# Nanobody mutations against a bacterial DUF3168 domain-containing protein

Target, a bacterial DUF3168 domain-containing protein: MIGKVIYGRLSAEPTVIAIVGQKIYPDLTPQDVQYPFCVYTIVNSLPVDYKDGQSNLEEVQFQIDCYTQNYDTTQELANNIRNSLDRFVGSVNGVEVQTIKYMSSDSQVYNPTLNVYWMSIDFMARMKR

Starting nanobody, numbered sequentially along the chain: QVQLQESGGGLVMTGGSLRLSCAVSGRTYRIANIAWFRQAPGKEREFVSGMIWKIGASYSADSVKDRFTISRDKTKNTVYLQMNSLKPEDTAVYYCAANGFGRKLDFVDENDYDYWGQGTQVTVSS

Predicted starting complex, target first:
Amino acid sequence: MIGKVIYGRLSAEPTVIAIVGQKIYPDLTPQDVQYPFCVYTIVNSLPVDYKDGQSNLEEVQFQIDCYTQNYDTTQELANNIRNSLDRFVGSVNGVEVQTIKYMSSDSQVYNPTLNVYWMSIDFMARMKR
Amino acid sequence: QVQLQESGGGLVMTGGSLRLSCAVSGRTYRIANIAWFRQAPGKEREFVSGMIWKIGASYSADSVKDRFTISRDKTKNTVYLQMNSLKPEDTAVYYCAANGFGRKLDFVDENDYDYWGQGTQVTVSS
Repeated sequence: MIGKVIYGRLSAEPTVIAIVGQKIYPDLTPQDVQYPFCVYTIVNSLPVDYKDGQSNLEEVQFQIDCYTQNYDTTQELANNIRNSLDRFVGSVNGVEVQTIKYMSSDSQVYNPTLNVYWMSIDFMARMKR
Repeated sequence: QVQLQESGGGLVMTGGSLRLSCAVSGRTYRIANIAWFRQAPGKEREFVSGMIWKIGASYSADSVKDRFTISRDKTKNTVYLQMNSLKPEDTAVYYCAANGFGRKLDFVDENDYDYWGQGTQVTVSS
């Protein structure tokens, strides 16, 4: 469910699509995708119960990984993703989001064998089923 | 927090083929690279083939690049090493290894890998 929100938000965000276009993939990239692109991964999903009864809310942890061939581009893409998702409230593709919270980022790393820069960003979302 | 288990080793004739499997479990979203290493008796462990886990971009050592292919099955969290045209010098214990969090994205340095499987023996006979 949160995957529809992630894709819908990022694919509609001008600052993100200017870098990756529509290359925003769940879990795995297709074969031979050219940089730059993003991958998102659902890490965990737990129901949320309040003391006044059970709710239809879930907390979902997800991660977005940015892959480019340029140090500055990877930083820019990661920042743009954060700005697009952090504190978002609304409905995306039929999924109602109470909030998305930026949690943390890993420092950017470089794979010299493949000439790839990578940065990972963690979020927590609260959403209705 | 990541567990790796190799399988598929065995005895094979020169020129034959074998496919090794590495089952990956635990916090797999934290994996950066996954790779195969091997160690022949009396020799240092050496890099064979590696992959950026989430994107599948891969690299194989020059000595095997025309004969070995690394791949993955996302539905089973399994990485494979397809080994073709096997030679006696390919005889070794093969290890699956992974690194995660932080700055370690290079494939080839075994000291950059945090998680290791137990190894599987491959023996290539004449």

Every structure and every effect reported here came from prediction, not measurement.

## 1. Ile55Leu and Ser58Leu

In the nanobody's CDR2, Ile55 lay against the target's Thr29, Tyr35, Phe37 and Tyr67, its backbone hydrogen-bonded to Thr29, while Ser58 grazed the target's Leu114. Compared with the starting design, the first incumbent, this variant's predicted binding was judged worse. No reliable bound structure emerged, and neither mutation could be blamed individually.

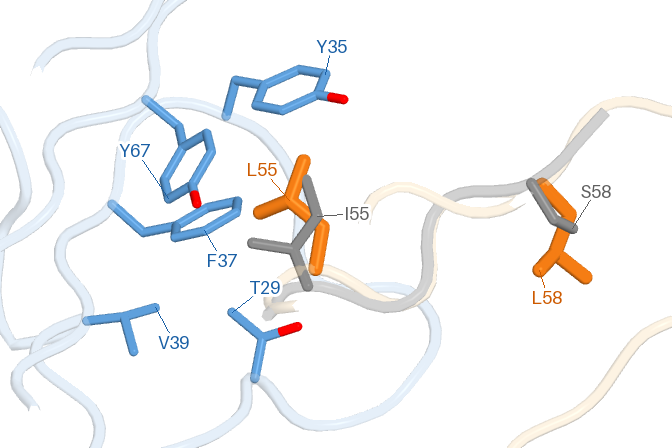
Ile55Leu and Ser58Leu, with old side chains gray, new ones orange and target residues, including Thr29, Tyr35, Phe37 and Tyr67, blue. Dashes in these pictures mark polar contacts in a single prediction; only those that persist from model to model count as bonds in the text.

## 2. Ile52Asn

Ile52 in CDR2 rested on the target's loop residue Leu114. For predicted binding, Ile52Asn was detrimental. Asparagine only brushed the target's Tyr67, Leu114 and Trp118, although the binder's Ala57 now met Leu114. A polar amide probably suited this hydrophobic patch poorly.

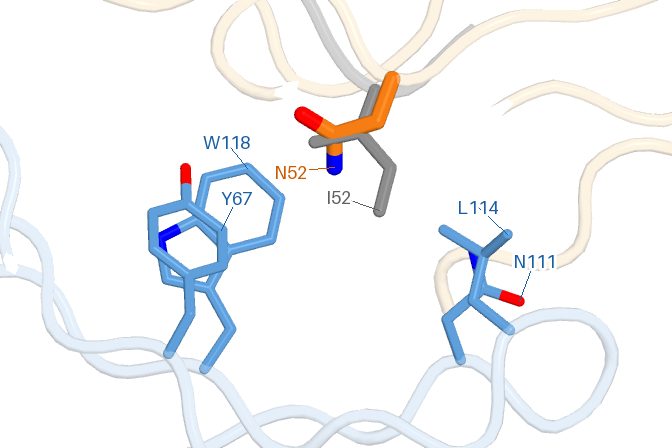
Ile52Asn beside target Tyr67, Leu114 and Trp118.

## 3. Ile31Thr, Ile52Val and Ile55Lys

Ile31 in CDR1 had no persistent target contact, Ile52 met the target's Leu114, and Ile55 sat against its aromatic cluster. In this variant, the modelled interaction was weakened. Thr31 stayed unengaged and Val52 made only glancing contacts. Lys55 hydrogen-bonded to the target's Val33 backbone and kept Tyr35 and Phe37, but lost Thr29 and Tyr67. The binder's Lys54 also lost a hydrogen bond to target Gln63. Looser CDR2 packing plausibly outweighed new contacts from CDR1.

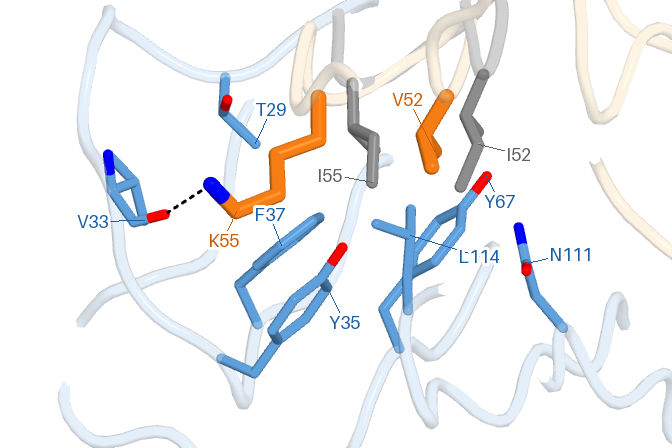
Ile55Lys and Ile52Val beside target Val33, Tyr35, Phe37, Tyr67 and Leu114.

## 4. Leu105Ala

Leu105 in CDR3 covered the target's Val109 and Trp118, and its backbone hydrogen-bonded to Asn111. When Leu105Ala was introduced, predicted binding was essentially unchanged. Alanine retained all these partners, suggesting that leucine's extra bulk contributed little.

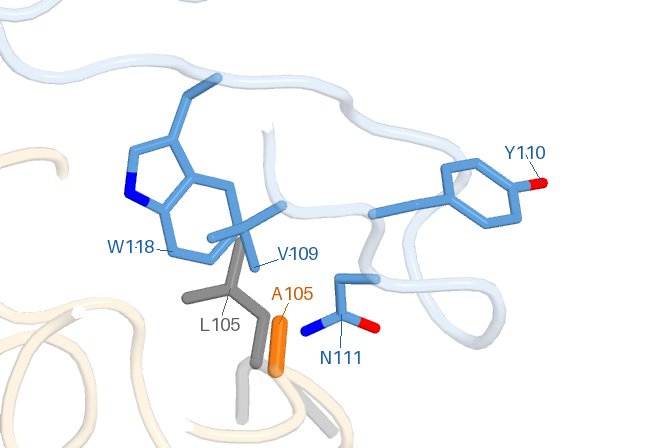
Leu105Ala beside target Val109, Asn111 and Trp118.

## 5. Lys54Trp and Phe107Trp

Lys54 in CDR2 formed a salt bridge with the target's Asp65 and hydrogen bonds to Thr41 and Gln63, all strand residues. Phe107 in CDR3 leaned on the target's Thr113 and Leu114. The prediction placed this pair far below the incumbent. The complex could not be modelled with confidence. Removing the charge and adding two bulky rings could each have contributed.

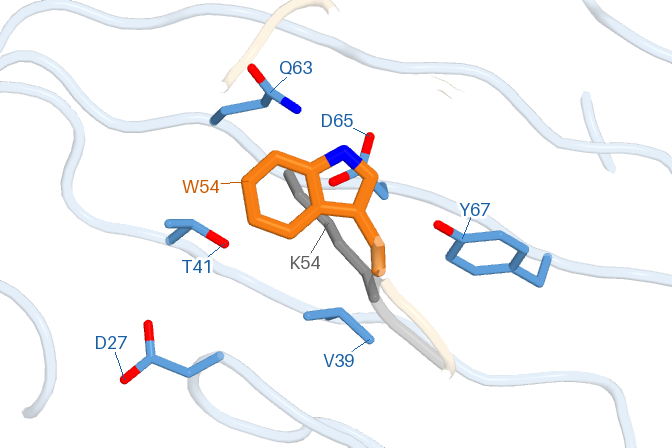
Lys54Trp beside target Thr41, Gln63 and Asp65.

## 6. Arg103Trp

Arg103 in CDR3 only skimmed the target's Val109. Against the incumbent, the Arg103Trp variant's computed binding was judged equivalent. Trp103 formed a backbone-to-backbone hydrogen bond with target Tyr110, while the binder's Leu105 lost target Trp118. The gain and loss may have cancelled.

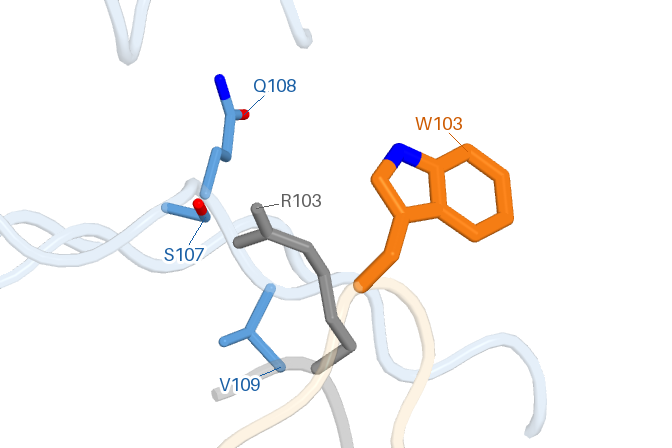
Arg103Trp beside target Ser107, Gln108 and Val109.

## 7. Lys54Glu

Lys54 supplied a positive charge to the target's Asp65 and hydrogen bonds to Thr41 and Gln63. Lys54Glu was predicted to be detrimental to binding. Those bonds disappeared, and the framework's Arg72 lost contact with target Leu28. Glutamate sat close to Asp65, probably turning attraction into repulsion.

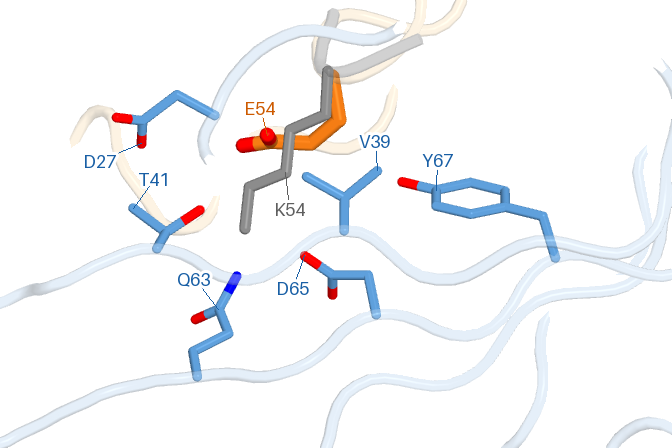
Lys54Glu beside target Thr41, Gln63 and Asp65.

## 8. Arg103His

Arg103 had just a marginal contact with the target's Val109. In the Arg103His variant, the modelled interaction was preserved. Histidine touched Val109 equally lightly, so arginine's length and charge appeared dispensable.

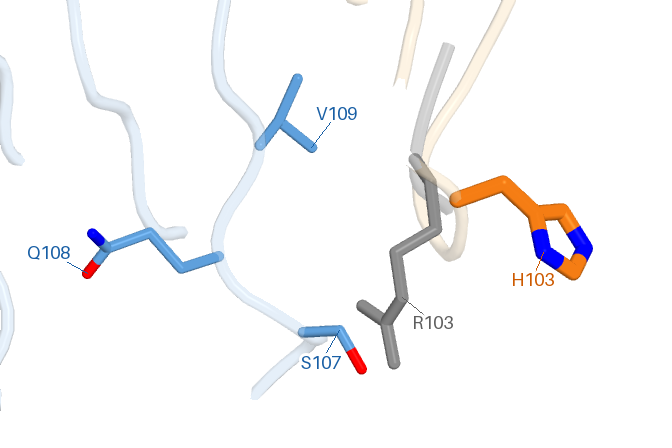
Arg103His beside target Ser107, Gln108 and Val109.

## 9. Leu105Met

Leu105 lay against the target's Val109 and Trp118, with a backbone bond to Asn111. Introducing Leu105Met left predicted binding about the same. Methionine merely grazed target residues Tyr110 to Pro112. The binder's Phe101 took up the Val109 contact, while its Ala32 left Trp118. The interface seemed able to rearrange at little cost.

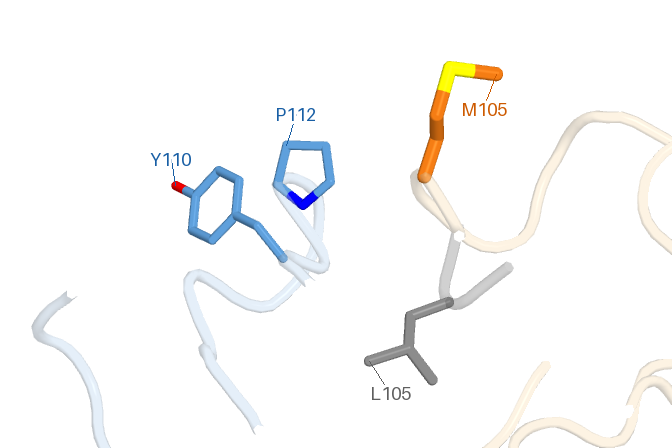
Leu105Met beside target Tyr110 and Pro112, with the old binder laid onto the new pose.

## 10. Lys54Met

Lys54 engaged the target's Thr41, Gln63 and Asp65 through its charged tip. The calculation placed Lys54Met below the incumbent. Methionine, similar in length but neutral, only rested on Thr41, and the binder's Ile55 and Arg72 lost contacts. New bonds elsewhere, including a salt bridge from binder Arg30 to target Asp106, apparently could not replace lysine's polar network.

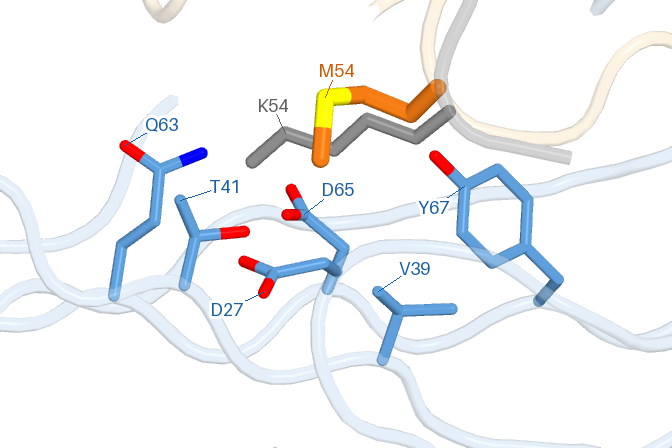
Lys54Met beside target Thr41, Gln63 and Asp65.

## 11. Leu105Ile

Leu105 contacted the target's Val109, Asn111 and Trp118. The Leu105Ile variant's predicted binding was judged equivalent to the incumbent's. Isoleucine kept those partners and added Tyr110, again suggesting that side-chain shape mattered little here in this background.

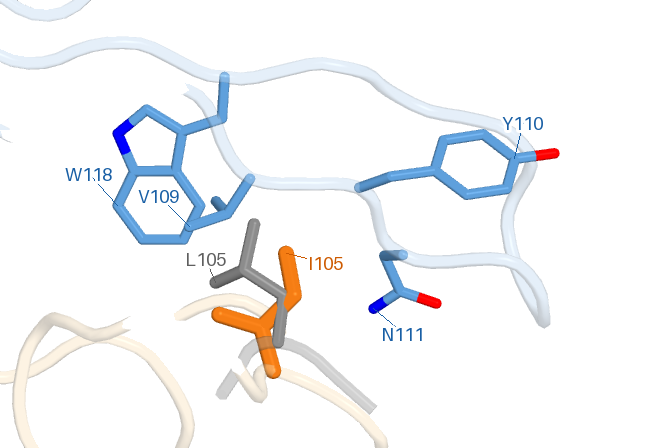
Leu105Ile beside target Val109, Tyr110, Asn111 and Trp118.

## 12. Lys54Leu and Arg103Trp

Lys54 paired with the target's Asp65, while Arg103 brushed its Val109. For predicted binding, the combination was detrimental. Leu54 touched Asp65 but could offer neither a charge nor side-chain hydrogen bonds. Trp103 made only light contacts, and Ile55 lost target Tyr35. Since Arg103Trp alone had been neutral, losing lysine was the likely cause.

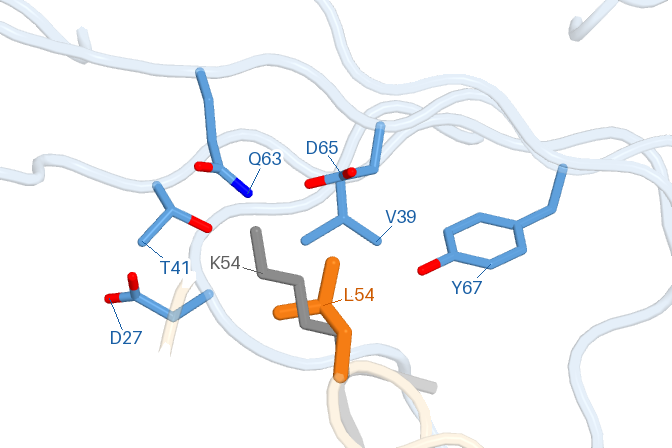
Lys54Leu beside target Thr41, Gln63 and Asp65.

## 13. Ile55Tyr

Ile55 nestled among the target's Thr29, Tyr35, Phe37 and Tyr67. In the Ile55Tyr variant, the computed interaction was weakened. Tyrosine kept the backbone bond to Thr29 and most of the packing but lost Tyr67, while binder Arg30 gained a salt bridge to target Asp106. Together with the leucine and lysine designs, this suggested that isoleucine's compact, branched shape fitted the cluster particularly well.

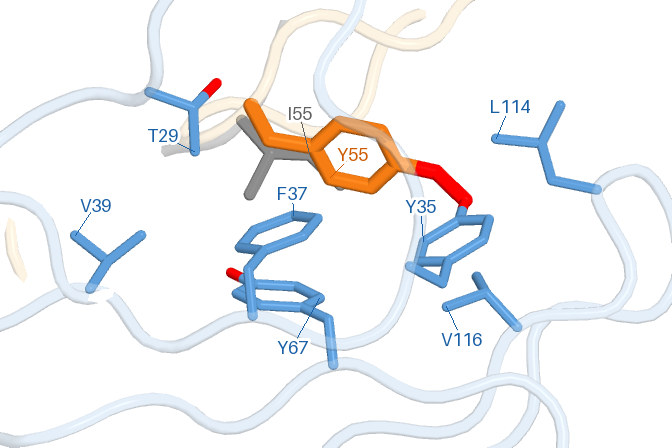
Ile55Tyr beside target Thr29, Tyr35, Phe37 and Tyr67.

## 14. Ser58Asn

Ser58 in CDR2 scarcely reached the target's Leu114. With Ser58Asn introduced, predicted binding was essentially unchanged. Asparagine remained just as peripheral, which probably explained the tolerance.

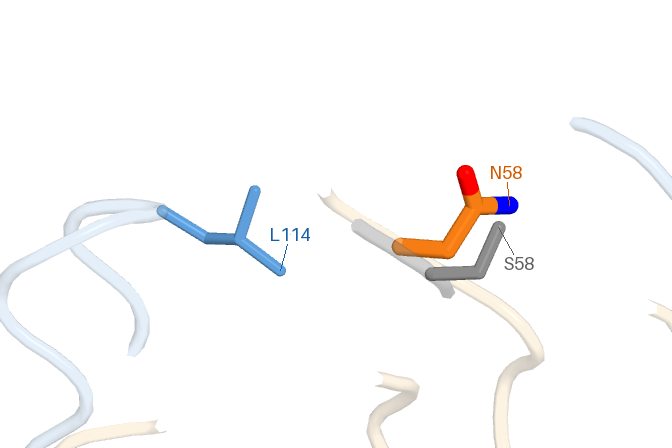
Ser58Asn beside target Leu114.

## 15. Arg103Gly and Lys104Val

In CDR3, Arg103 skimmed the target's Val109, and Lys104 had no lasting contact. The prediction placed this pair above the incumbent, and both mutations were carried forward.

Gly103 formed backbone-to-backbone hydrogen bonds with target Gln108 and Tyr110, and Val104 settled against Tyr110 and Pro112. Leu105 also bonded to the Tyr110 backbone, while giving up Trp118. The binder's Phe101 reached target Val109, and its Arg30 paired with target Asp106. Flexible glycine and strand-favoring valine may have helped CDR3 line up along the target's strand, though neither was tested alone.

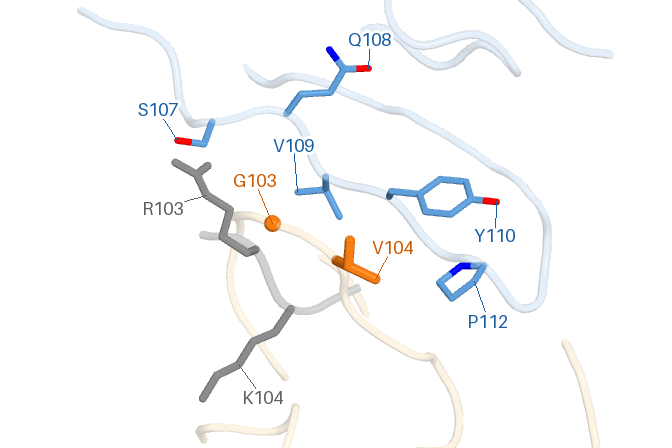
Arg103Gly and Lys104Val beside target Gln108, Tyr110 and Pro112.

## 16. Ile52Pro, Gly102Ser and Phe107Leu

In the new incumbent, Ile52 met the target's Leu114 and Trp118. In CDR3, Gly102 grazed target Ser107 to Val109, and Phe107 lay on Asn111, Thr113 and Leu114. This variant's predicted binding was judged far better, and it became the incumbent.

Pro52 retained Leu114, Ser102 brushed Val109, and Leu107 retained Thr113. The binder's Asn33 gained a hydrogen bond to target Asn111, and Lys54 added a backbone-to-backbone bond with Thr29 and contact with Val39. Ile55 lost its packing against Thr29, and Phe101 lost target Asp106 and Val109. The mutated residues themselves touched less, so their contacts did not explain the gain. Proline may have set CDR2 in a favorable shape, but no single mutation could be credited.

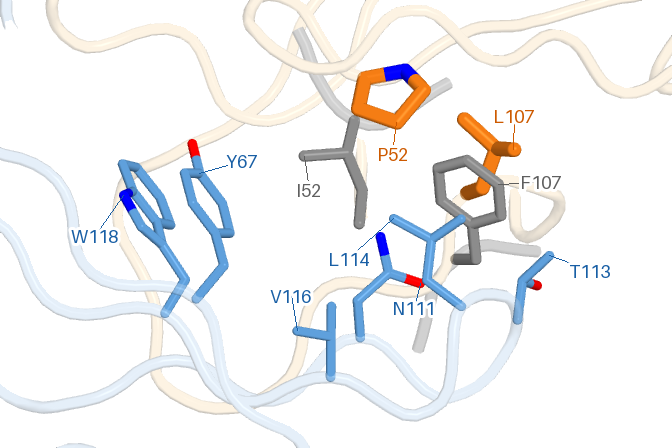
Ile52Pro and Phe107Leu beside target Asn111, Thr113, Leu114 and Trp118.

## 17. Leu105Ala

Leu105 now rested on the target's Val109 and bonded backbone-to-backbone with Tyr110. For predicted binding, Leu105Ala was beneficial, and it was kept. Alanine gave up Val109 but held the Tyr110 bond. The Leu107 backbone gained a hydrogen bond to target Asn111, and the binder's Tyr29 reached target Gln63. The same mutation had been neutral in design 4, so a smaller side chain perhaps helped only once CDR3 had been remodelled.

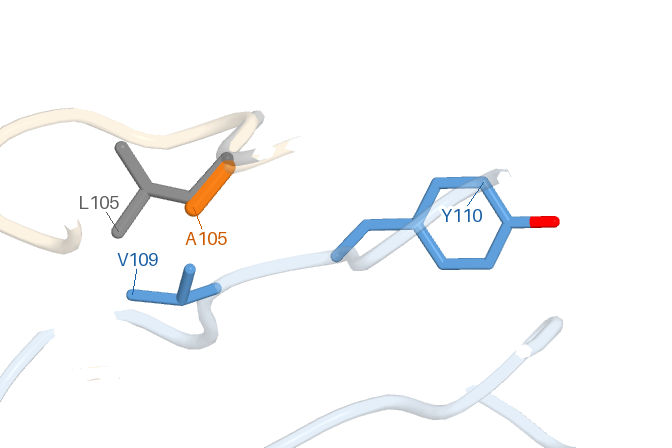
Leu105Ala beside target Val109 and Tyr110.

## What the predictions favored

Design 17 was the best overall, carrying Ile52Pro, Gly102Ser, Arg103Gly, Lys104Val, Leu105Ala and Phe107Leu. Its interface was modelled with confidence, and its predicted binding was far better than that of the starting design.

Final nanobody: QVQLQESGGGLVMTGGSLRLSCAVSGRTYRIANIAWFRQAPGKEREFVSGMPWKIGASYSADSVKDRFTISRDKTKNTVYLQMNSLKPEDTAVYYCAANGFSGVADLVDENDYDYWGQGTQVTVSS

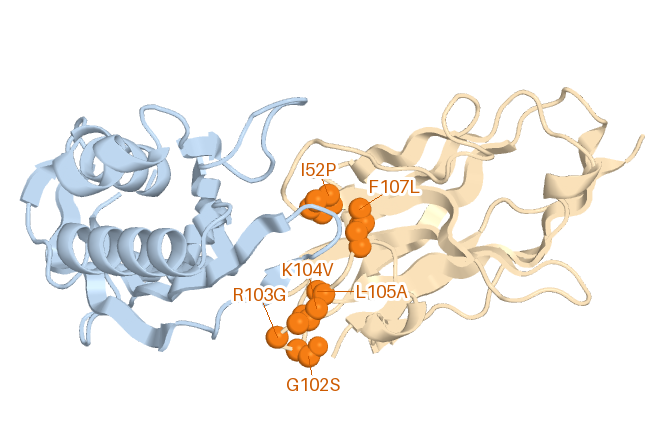
The final complex, with the target pale blue, the binder pale orange and side chains that differ from the start as orange spheres.

In CDR2, the predictions favored a positively charged lysine at binder position 54, facing target Asp65 and Gln63, and a branched, hydrophobic isoleucine at 55, against Tyr35, Phe37 and Tyr67. Position 52 did best with a nonpolar residue that stayed on target Leu114, proline in the final combination. In CDR1, Tyr29 and Ala32 covered target Val43 and Trp118, Asn33 bonded to Asn111, and Arg30 paired with target Asp106 and Asp122.

In CDR3, the predictions favored backbone pairing over bulk. Small residues at 103 and 105 bonded to the target's Tyr110 backbone, with Val104 on Pro112 and the binder's Asp106 and Leu107 engaging Thr113. The choices to avoid were an acidic or uncharged residue at 54, a polar amide at 52, and an aromatic ring at 55, where designs carrying leucine or lysine also fared worse.